Target, a hydrogenase maturation protease from Halorhabdus (possibly one domain of it): MTLFDEDESDVAVVGVGNAIMGDDGVGGRVIRALQDRADELTDGVRLSDAGTTGMLALEAMSDCERAIVVDAISADGEPGSIYRYEFTDGSFDGQAPPISMHDVSFCEGLSAGRNAYELPAEILVIGVEPARIELSVELSETVAERVPEIVDLILRELDREPVDESVVRA

Starting design, a 73-residue minibinder: STREYIEYLKEELKKDPEAVIDYIARRLGFDDDERELLESILKNASKGRSVAADFIALAVENGYKGRIEILRR

The two are predicted to dock like this:
Amino acid sequence: MTLFDEDESDVAVVGVGNAIMGDDGVGGRVIRALQDRADELTDGVRLSDAGTTGMLALEAMSDCERAIVVDAISADGEPGSIYRYEFTDGSFDGQAPPISMHDVSFCEGLSAGRNAYELPAEILVIGVEPARIELSVELSETVAERVPEIVDLILRELDREPVDESVVRA
Amino acid sequence: STREYIEYLKEELKKDPEAVIDYIARRLGFDDDERELLESILKNASKGRSVAADFIALAVENGYKGRIEILRR
Repeated sequence: MTLFDEDESDVAVVGVGNAIMGDDGVGGRVIRALQDRADELTDGVRLSDAGTTGMLALEAMSDCERAIVVDAISADGEPGSIYRYEFTDGSFDGQAPPISMHDVSFCEGLSAGRNAYELPAEILVIGVEPARIELSVELSETVAERVPEIVDLILRELDREPVDESVVRA
Repeated sequence: STREYIEYLKEELKKDPEAVIDYIARRLGFDDDERELLESILKNASKGRSVAADFIALAVENGYKGRIEILRR
């Protein structure tokens, strides 16, 4: 095994959504904006437009150490609100205790269903509250104004150290 | 599989939303404010496409811990 370069992509940045459904196209628009600024990306960043399914986004992030996903997310907020969801691999600290739901064997089904994608150690989702979901190739003005802000957020996240094996909490 | 797990959670969410939301919040380590936002996301997800709900289900299935916050109102 060479130490020349472990793989071509350490971080996947994935846009999700339907480009012809108004603000649902924000993920792809952010990917396009990042592609236009590719010279500002460090080595090891892969940009992907995964279309309309989370499973395609999972495939796009396979074998990367980190993933950043951009999507329109309805959460009853003001249009243009930006949400940050950070998911860190819990196995990093050894184990997570099971949750018990006494009247439902739900927890045991979940534990048994764990399967091996080559998932990143960290998944960050940037969500944007849509103003408008409708047949249109245009973003609403509100969401379009957020695209540069989201690009800057992503560039800052790409400069951050990944959740790592060398950081020890006191 | 992950696809089967996501479909299972979506069906359970229809049957008993509060129990599913409480379970997910505990598995991900969410506090009360995060649980409230999770509830809004999952309730909106039951009405249509939601990649966020898919990633939440994935995180629970694979033992992830999580944080969720509003960066901009």

The binder's terminal strand pairs with the target's Ile82–Thr88 strand, while its fourth helix lies against a hydrophobic patch including target Leu58, Val69 and Phe87. The preceding loop reaches target Asp24 and Asp71, and the first two helices approach target Phe106 and Leu110. Every structure and binding outcome here is a prediction, with nothing measured. Substitutions always refer to the binder, and each candidate is compared with the working design, the best so far.

The first candidate combines p.Arg3Met, p.Leu58Glu and p.Leu71Phe. Binder Arg3 touches target Met55, binder Leu58 meets target Leu58 and Leu119, and binder Leu71 lies against target Ile82, Arg84 and Leu153. The result is far inferior by the score. No reliable binding arrangement emerges, so the cause is uncertain, though putting a charge among leucines is a plausible liability.

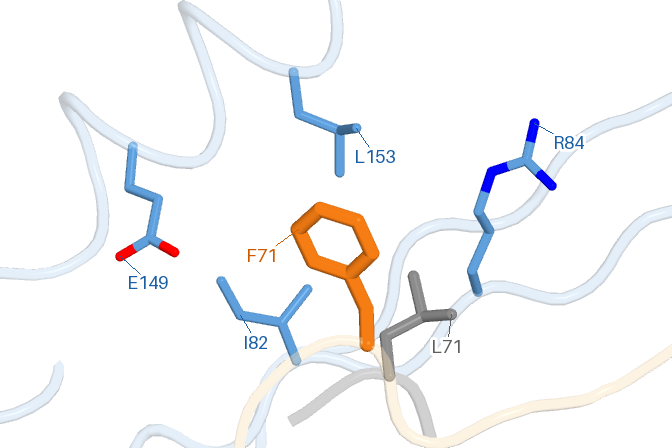
The p.Leu71Phe site beside target Ile82, Arg84, Glu149 and Leu153, with the old side chain gray, the new one orange and target residues blue. Here and below, any dashes link polar atoms that lie close in one sampled model; the text counts only contacts that most of the models share.

Next come p.Ala52Ser and p.Phe55Leu in the fourth helix. Ala52 touches target Ile73, and Phe55 spans target Ala57, Leu58, Met61, Val69 and Ile123. The pair is predicted to be beneficial and becomes the working design. Ser52 keeps its contact and hydrogen-bonds to target Asp71, while Leu55 retains only target Val69. The hydroxyl may satisfy the carboxylate, or the smaller leucine may let the helix settle.

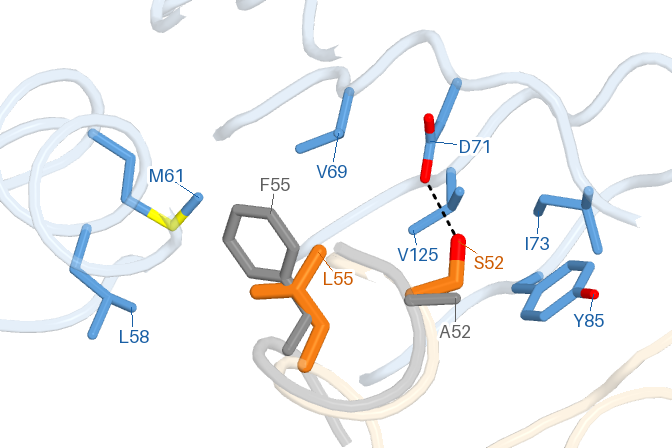
Substitutions p.Phe55Leu and p.Ala52Ser near target Leu58, Met61, Val69, Asp71 and Ile73.

In p.Ser40Arg with p.Asp54Phe, the outgoing serine touches target Ala75 and hydrogen-bonds to target Asp76, while the aspartate only grazes target Gly54. This candidate is superior by the score, and both substitutions carry forward. The binder shifts, Arg40 bonds to the backbone of target Ala75, and Phe54 covers target Gly54, Met55 and Leu58. Glycine's lack of a side chain probably leaves a surface that suits a flat ring.

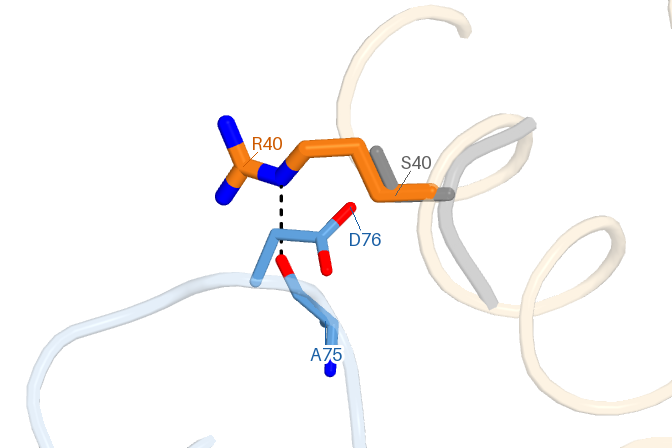
Substitution p.Ser40Arg beside target Ala75 and Asp76.

Another candidate carries p.Val51Arg, p.Asn62Arg and p.Ile70Val. Val51 touches target Val16, Thr53 and Gly54, Asn62 meets target Leu119, and Ile70 rests on target Tyr83. Together they are predicted to be deleterious. Arg51 forms salt bridges with target Asp24 and Asp71, Arg62 lies against target Arg114, and Val70 keeps its partner. However, the binder moves, separating Ser52 from target Ile73 and Leu55 from target Val69. That lost packing, or the neighbouring positive charges, may outweigh the bridges.

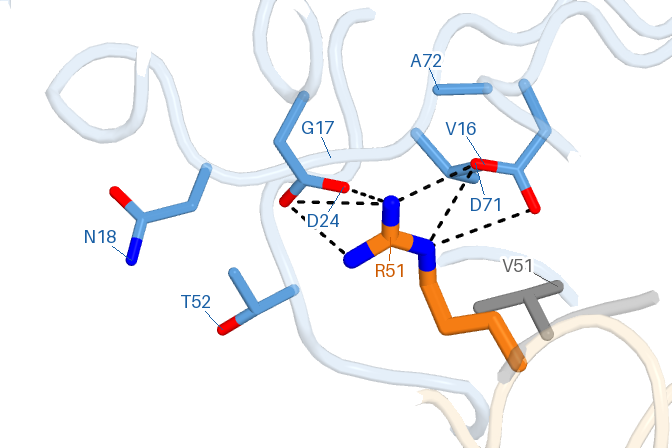
Substitution p.Val51Arg among target Val16, Gly17, Asp24 and Asp71.

With p.Ser50Asn, p.Glu61Tyr and p.Leu71Val, neither Ser50 nor Glu61 has a persistent partner beforehand, and Leu71 still touches target Ile82, Arg84 and Leu153. The score rates this combination superior, making it the working design. Tyr61 reaches target Ala96, Arg114 and the Ser111 backbone. Val71 preserves strand pairing but gives up target Leu153, and Asn50 finds no lasting contact. The binder also repositions, letting Tyr5 hydrogen-bond to the target Pro97 backbone and Tyr8 to target Asp103, so the gain may partly come from the first helix.

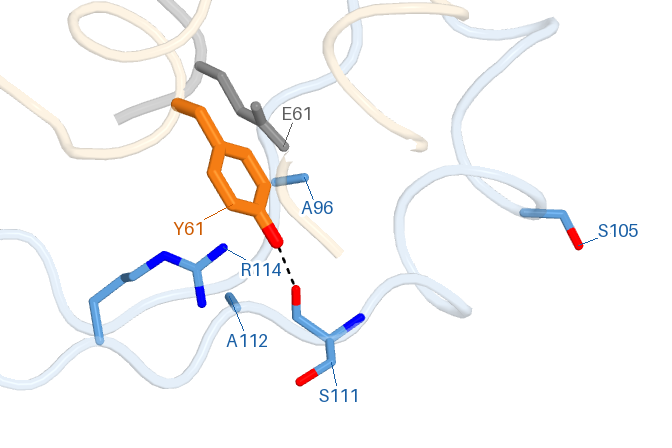
Substitution p.Glu61Tyr near target Ala96, Ser111 and Arg114.

Three tyrosines change in p.Tyr8Phe, p.Tyr61Glu and p.Tyr64Phe. They hydrogen-bond, respectively, to target Asp103 and the Ile99 backbone, the target Ser111 backbone, and the target Pro120 backbone. The prediction is strongly deleterious. Both phenylalanines still find packing and Glu61 forms a salt bridge with target Arg114, but those hydrogen bonds vanish, as does binder Tyr5's. The hydroxyls may collectively hold the binder in position.

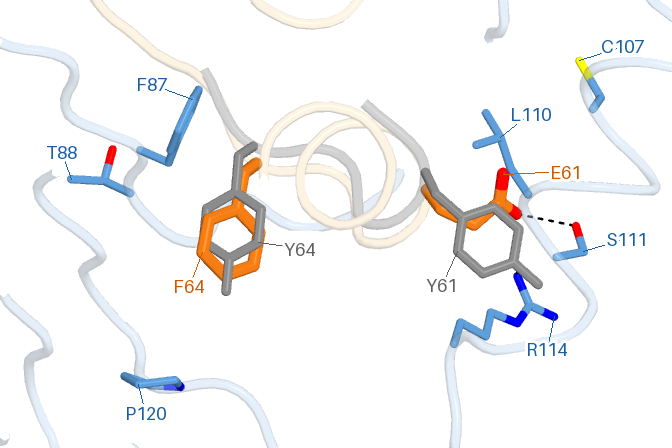
Substitutions p.Tyr64Phe and p.Tyr61Glu with target Phe87, Thr88, Ser111, Arg114 and Pro120.

Pairing p.Phe54Asp with p.Ile70Val alters the ring over target Gly54, Met55 and Leu58 and the isoleucine on target Tyr83. By the score, this is inferior. Val70 maintains its contact, whereas Asp54 hardly reaches the target, making the uncovered hydrophobic patch the likelier cause.

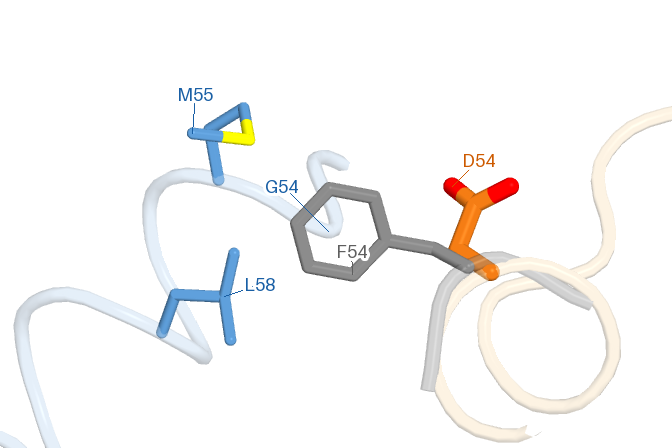
Substitution p.Phe54Asp facing target Gly54, Met55 and Leu58.

The same ring changes in p.Phe54Glu, accompanied by p.Arg40Gln at the arginine bonded to target Ala75. This pair is predicted to be highly deleterious. Gln40 touches target Ala75 and Asp76 without that backbone bond, and Glu54 merely brushes target Gly54. Both losses could matter, as could adding negative charge against an acidic target.

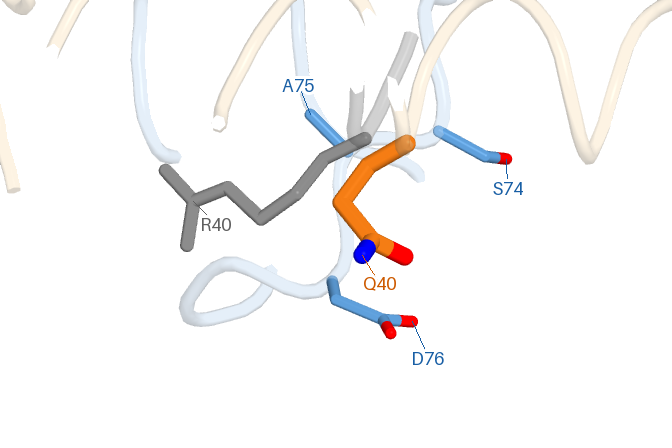
Substitution p.Arg40Gln beside target Ser74, Ala75 and Asp76.

Then come p.Leu28Gln and p.Ile56Thr, at residues resting on target Phe87 and Tyr85, respectively. The candidate proves markedly inferior by the score. Gln28 loses steady contact, Thr56 moves to target Phe87, and the binder shifts, losing some first-helix contacts. These aromatic target residues probably favor nonpolar partners, although the substitutions could also loosen the binder's own core.

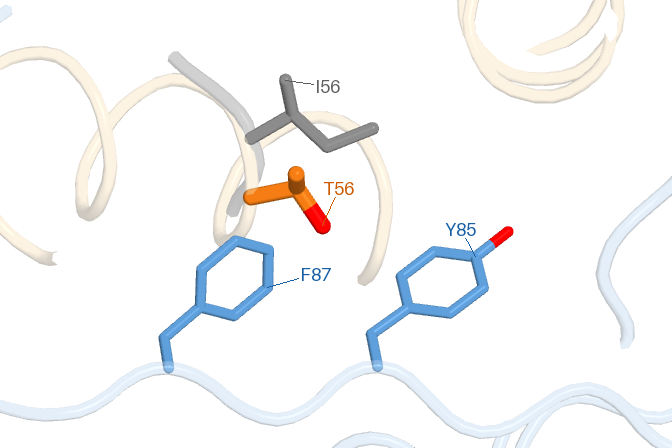
Substitution p.Ile56Thr beside target Tyr85 and Phe87.

For p.Tyr23Trp with p.Ile70Val, the original tyrosine bonds to the target Pro97 backbone and touches target Pro98 and Ile99, while Ile70 sits on target Tyr83. A large deleterious effect is predicted. Val70 again holds its contact, but Trp23 only skims the target and binder Tyr5 loses its backbone bond. The bulkier ring, lacking a hydroxyl, apparently fits this loop poorly.

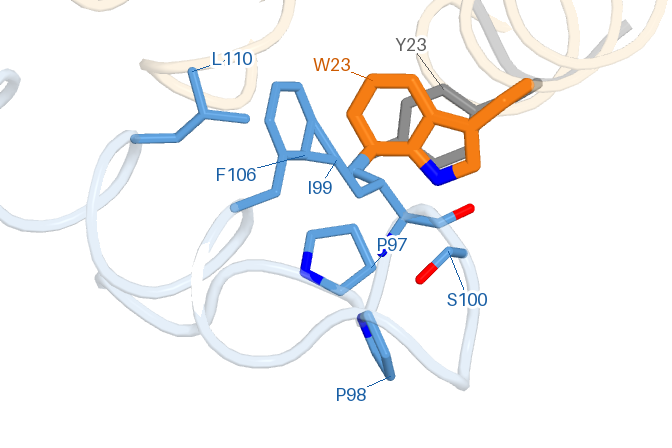
Substitution p.Tyr23Trp near target Pro97, Pro98, Ile99 and Leu110.

Another pair is p.Phe54Lys and p.Arg72Met. Phe54 covers the target Gly54 patch, while Arg72 forms a salt bridge with target Glu149 despite lying near target Arg146. The outcome is much inferior by the score. Lys54 has no stable partner, and Met72 keeps strand pairing and packing but cannot form the bridge. Relieving the like-charge contact evidently does not compensate.

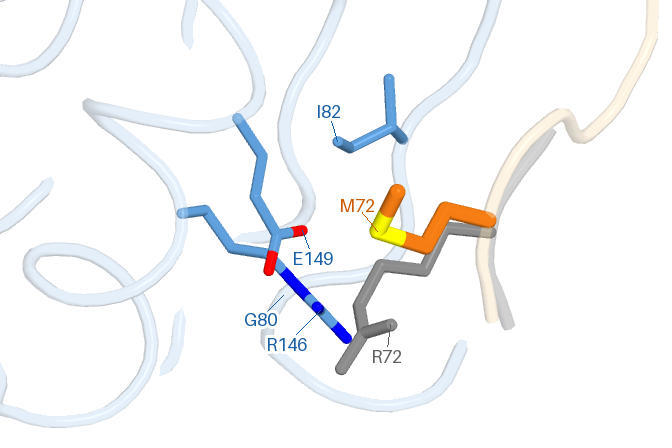
Substitution p.Arg72Met among target Ile82, Arg146 and Glu149.

In p.Leu9Met with p.Phe54Leu, the residues replaced touch target Ile99 and the Gly54 patch, respectively. These are predicted to be severely deleterious. Met9 switches to target Phe106, binder Glu4 and Tyr5 lose contacts, and Leu54 reaches target Gly54 and Leu58 but misses Met55. Hydrophobicity alone seems insufficient, with shape mattering at one or both positions.

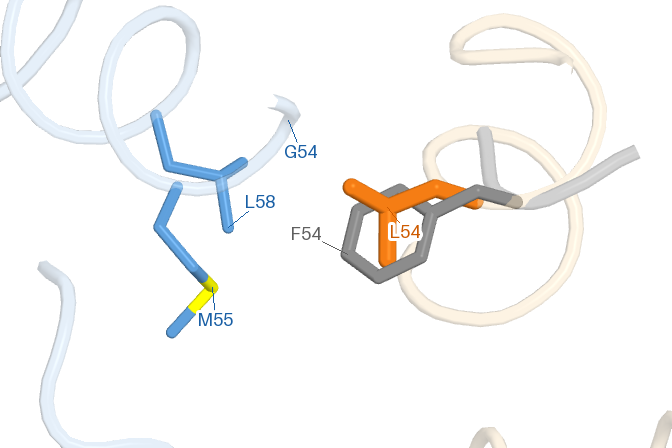
Substitution p.Phe54Leu facing target Gly54, Met55 and Leu58.

Now p.Val51Arg returns, with p.Asn62Tyr. Val51 touches target Val16, Thr53 and Gly54, while Asn62 contacts target Arg114 and Leu119. The candidate is superior by the score and becomes the working design. Arg51 takes over the target Asp24 salt bridge from binder Arg49, which moves to target Ser74 and Ile133. Tyr62 nestles against target Phe92 and Leu119 and hydrogen-bonds to target Asn115. Since Arg51 also appears in an inferior candidate, its value may depend on the accompanying residues, or Tyr62 may supply the gain.

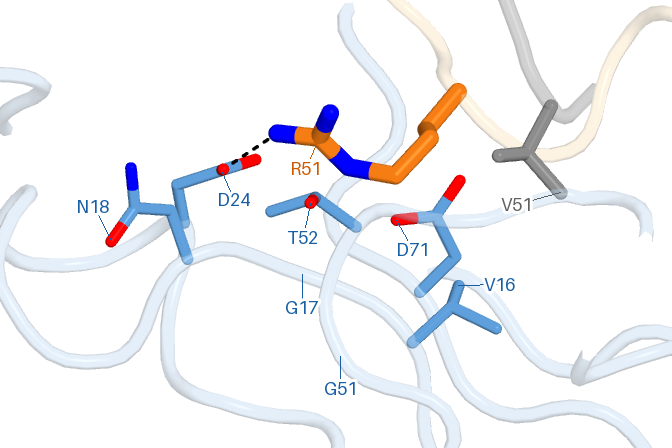
Substitution p.Val51Arg among target Gly17, Asp24, Thr52 and Asp71.

The following candidate has p.Arg51Thr, at the arginine bridging to target Asp24, and p.Val71Leu, at the valine on target Ile82 and Arg84. Its predicted effect is heavily deleterious. Leu71 keeps the same partners, but Thr51 touches only target Val16, and binder Tyr8 loses target Asp103. Binder Arg49 recovers the salt bridge, so the cause is probably more than charge alone.

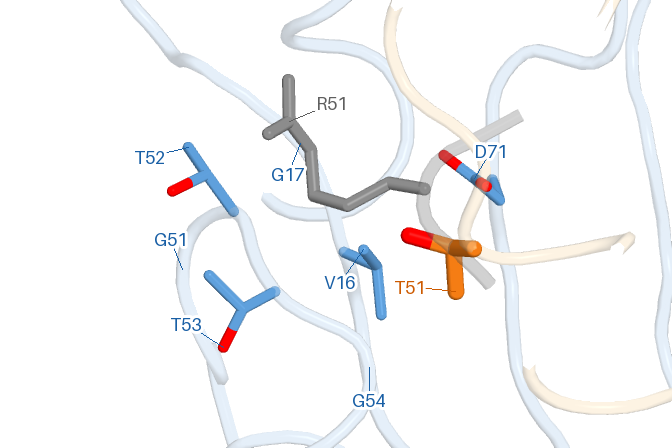
Substitution p.Arg51Thr near target Val16, Gly17, Thr52 and Asp71.

With p.Tyr8Phe and p.Tyr62Phe, the tyrosines being replaced hydrogen-bond to target Asp103 and Asn115, respectively. The score places this candidate as inferior. Both bonds disappear, Phe8 retains only target Ile99, and Phe62 leaves target Phe92 for Arg114 while keeping Leu119. Only hydroxyls are removed, so at least one of them probably helps seat its ring.

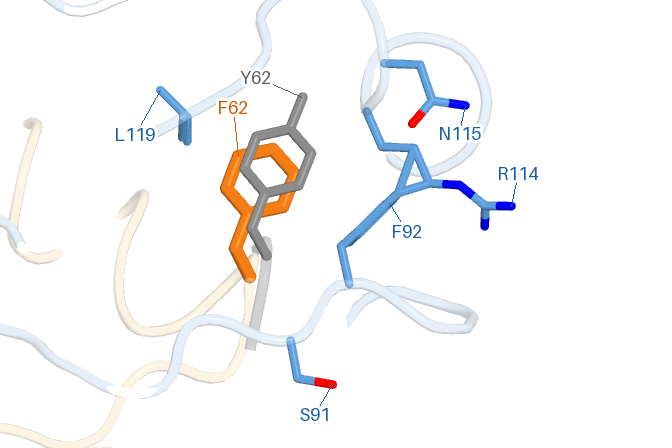
Substitution p.Tyr62Phe with target Phe92, Arg114, Asn115 and Leu119.

Next, p.Tyr23Val and p.Tyr61His change the tyrosines on the target Pro97–Ile99 loop and on target Ala96. They are predicted to be very deleterious. Neither replacement keeps a steady contact, and binder Tyr8 loses target Ile99 and Asp103. The shorter side chains likely cannot reach this loop.

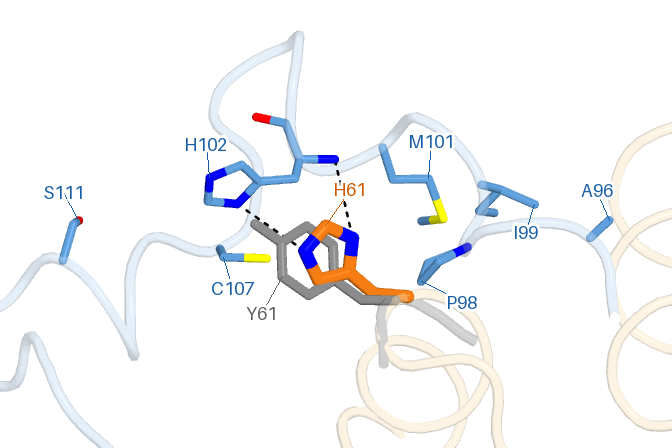
Substitution p.Tyr61His near target Ala96, Pro98, Ile99 and Ser111.

A further candidate joins p.Arg51Tyr, p.Ile70Val and p.Arg72Ser. The arginines bridge to target Asp24 and Glu149, respectively, and Ile70 touches target Tyr83. It is far inferior by the score. Tyr51 lies against target Val16, Gly54, Ala57 and Val69, Val70 keeps its partner, and Ser72 hydrogen-bonds to target Arg146 and Glu149. These contacts apparently cannot replace the arginines, even with binder Arg49 returning to target Asp24.

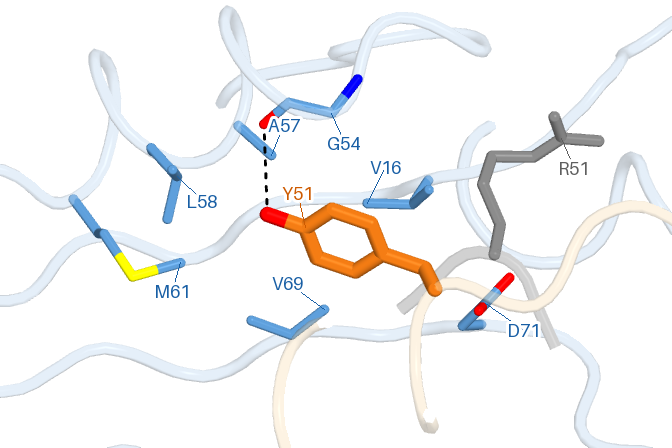
Substitution p.Arg51Tyr among target Val16, Gly54, Ala57 and Val69.

The best design overall is the one produced by p.Val51Arg with p.Asn62Tyr. It also carries p.Ser40Arg, p.Ser50Asn, p.Ala52Ser, p.Asp54Phe, p.Phe55Leu, p.Glu61Tyr and p.Leu71Val, and is far superior to the start by the score, with a confidently predicted interface.

Its sequence: STREYIEYLKEELKKDPEAVIDYIARRLGFDDDERELLERILKNASKGRNRSAFLIALAVYYGYKGRIEIVRR

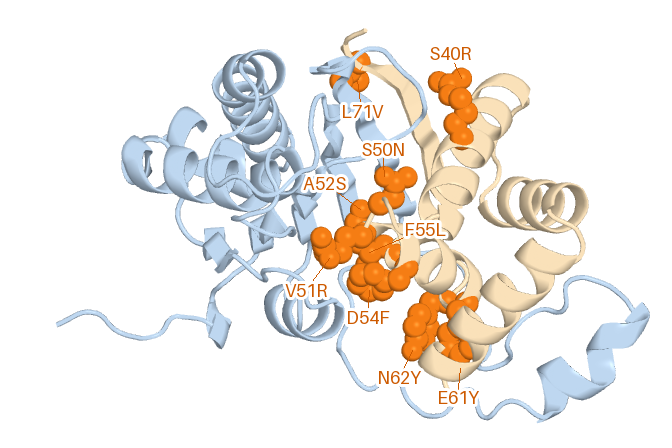
The final complex, with the target pale blue, the binder pale orange and side chains that differ from the start as orange spheres.

Because substitutions come in groups, individual preferences remain inferences. The predictions favor a binder whose residues 65–72 pair with the target's Ile82–Thr88 strand, with Leu28 and Ile56 against target Phe87 and Tyr85. They favor Phe54 over target Gly54 and Leu58, supported by leucines at binder positions 55 and 58. On the polar surfaces, they favor binder Arg51 at target Asp24, Ser52 at target Asp71, Arg40 at the target Ala75 backbone and Arg72 at target Glu149. Tyrosines at binder positions 5, 8, 23, 62 and 64 combine packing with hydrogen bonds, and Tyr61 reaches target Ala96.

The predictions argue against charged or polar residues on the hydrophobic patches, replacing Phe54, removing tyrosine hydroxyls, and making Tyr23 larger or smaller. They also discourage changes that pull the binder's first helix away from target Ala96–Asp103, a loss shared by many of the weakest candidates.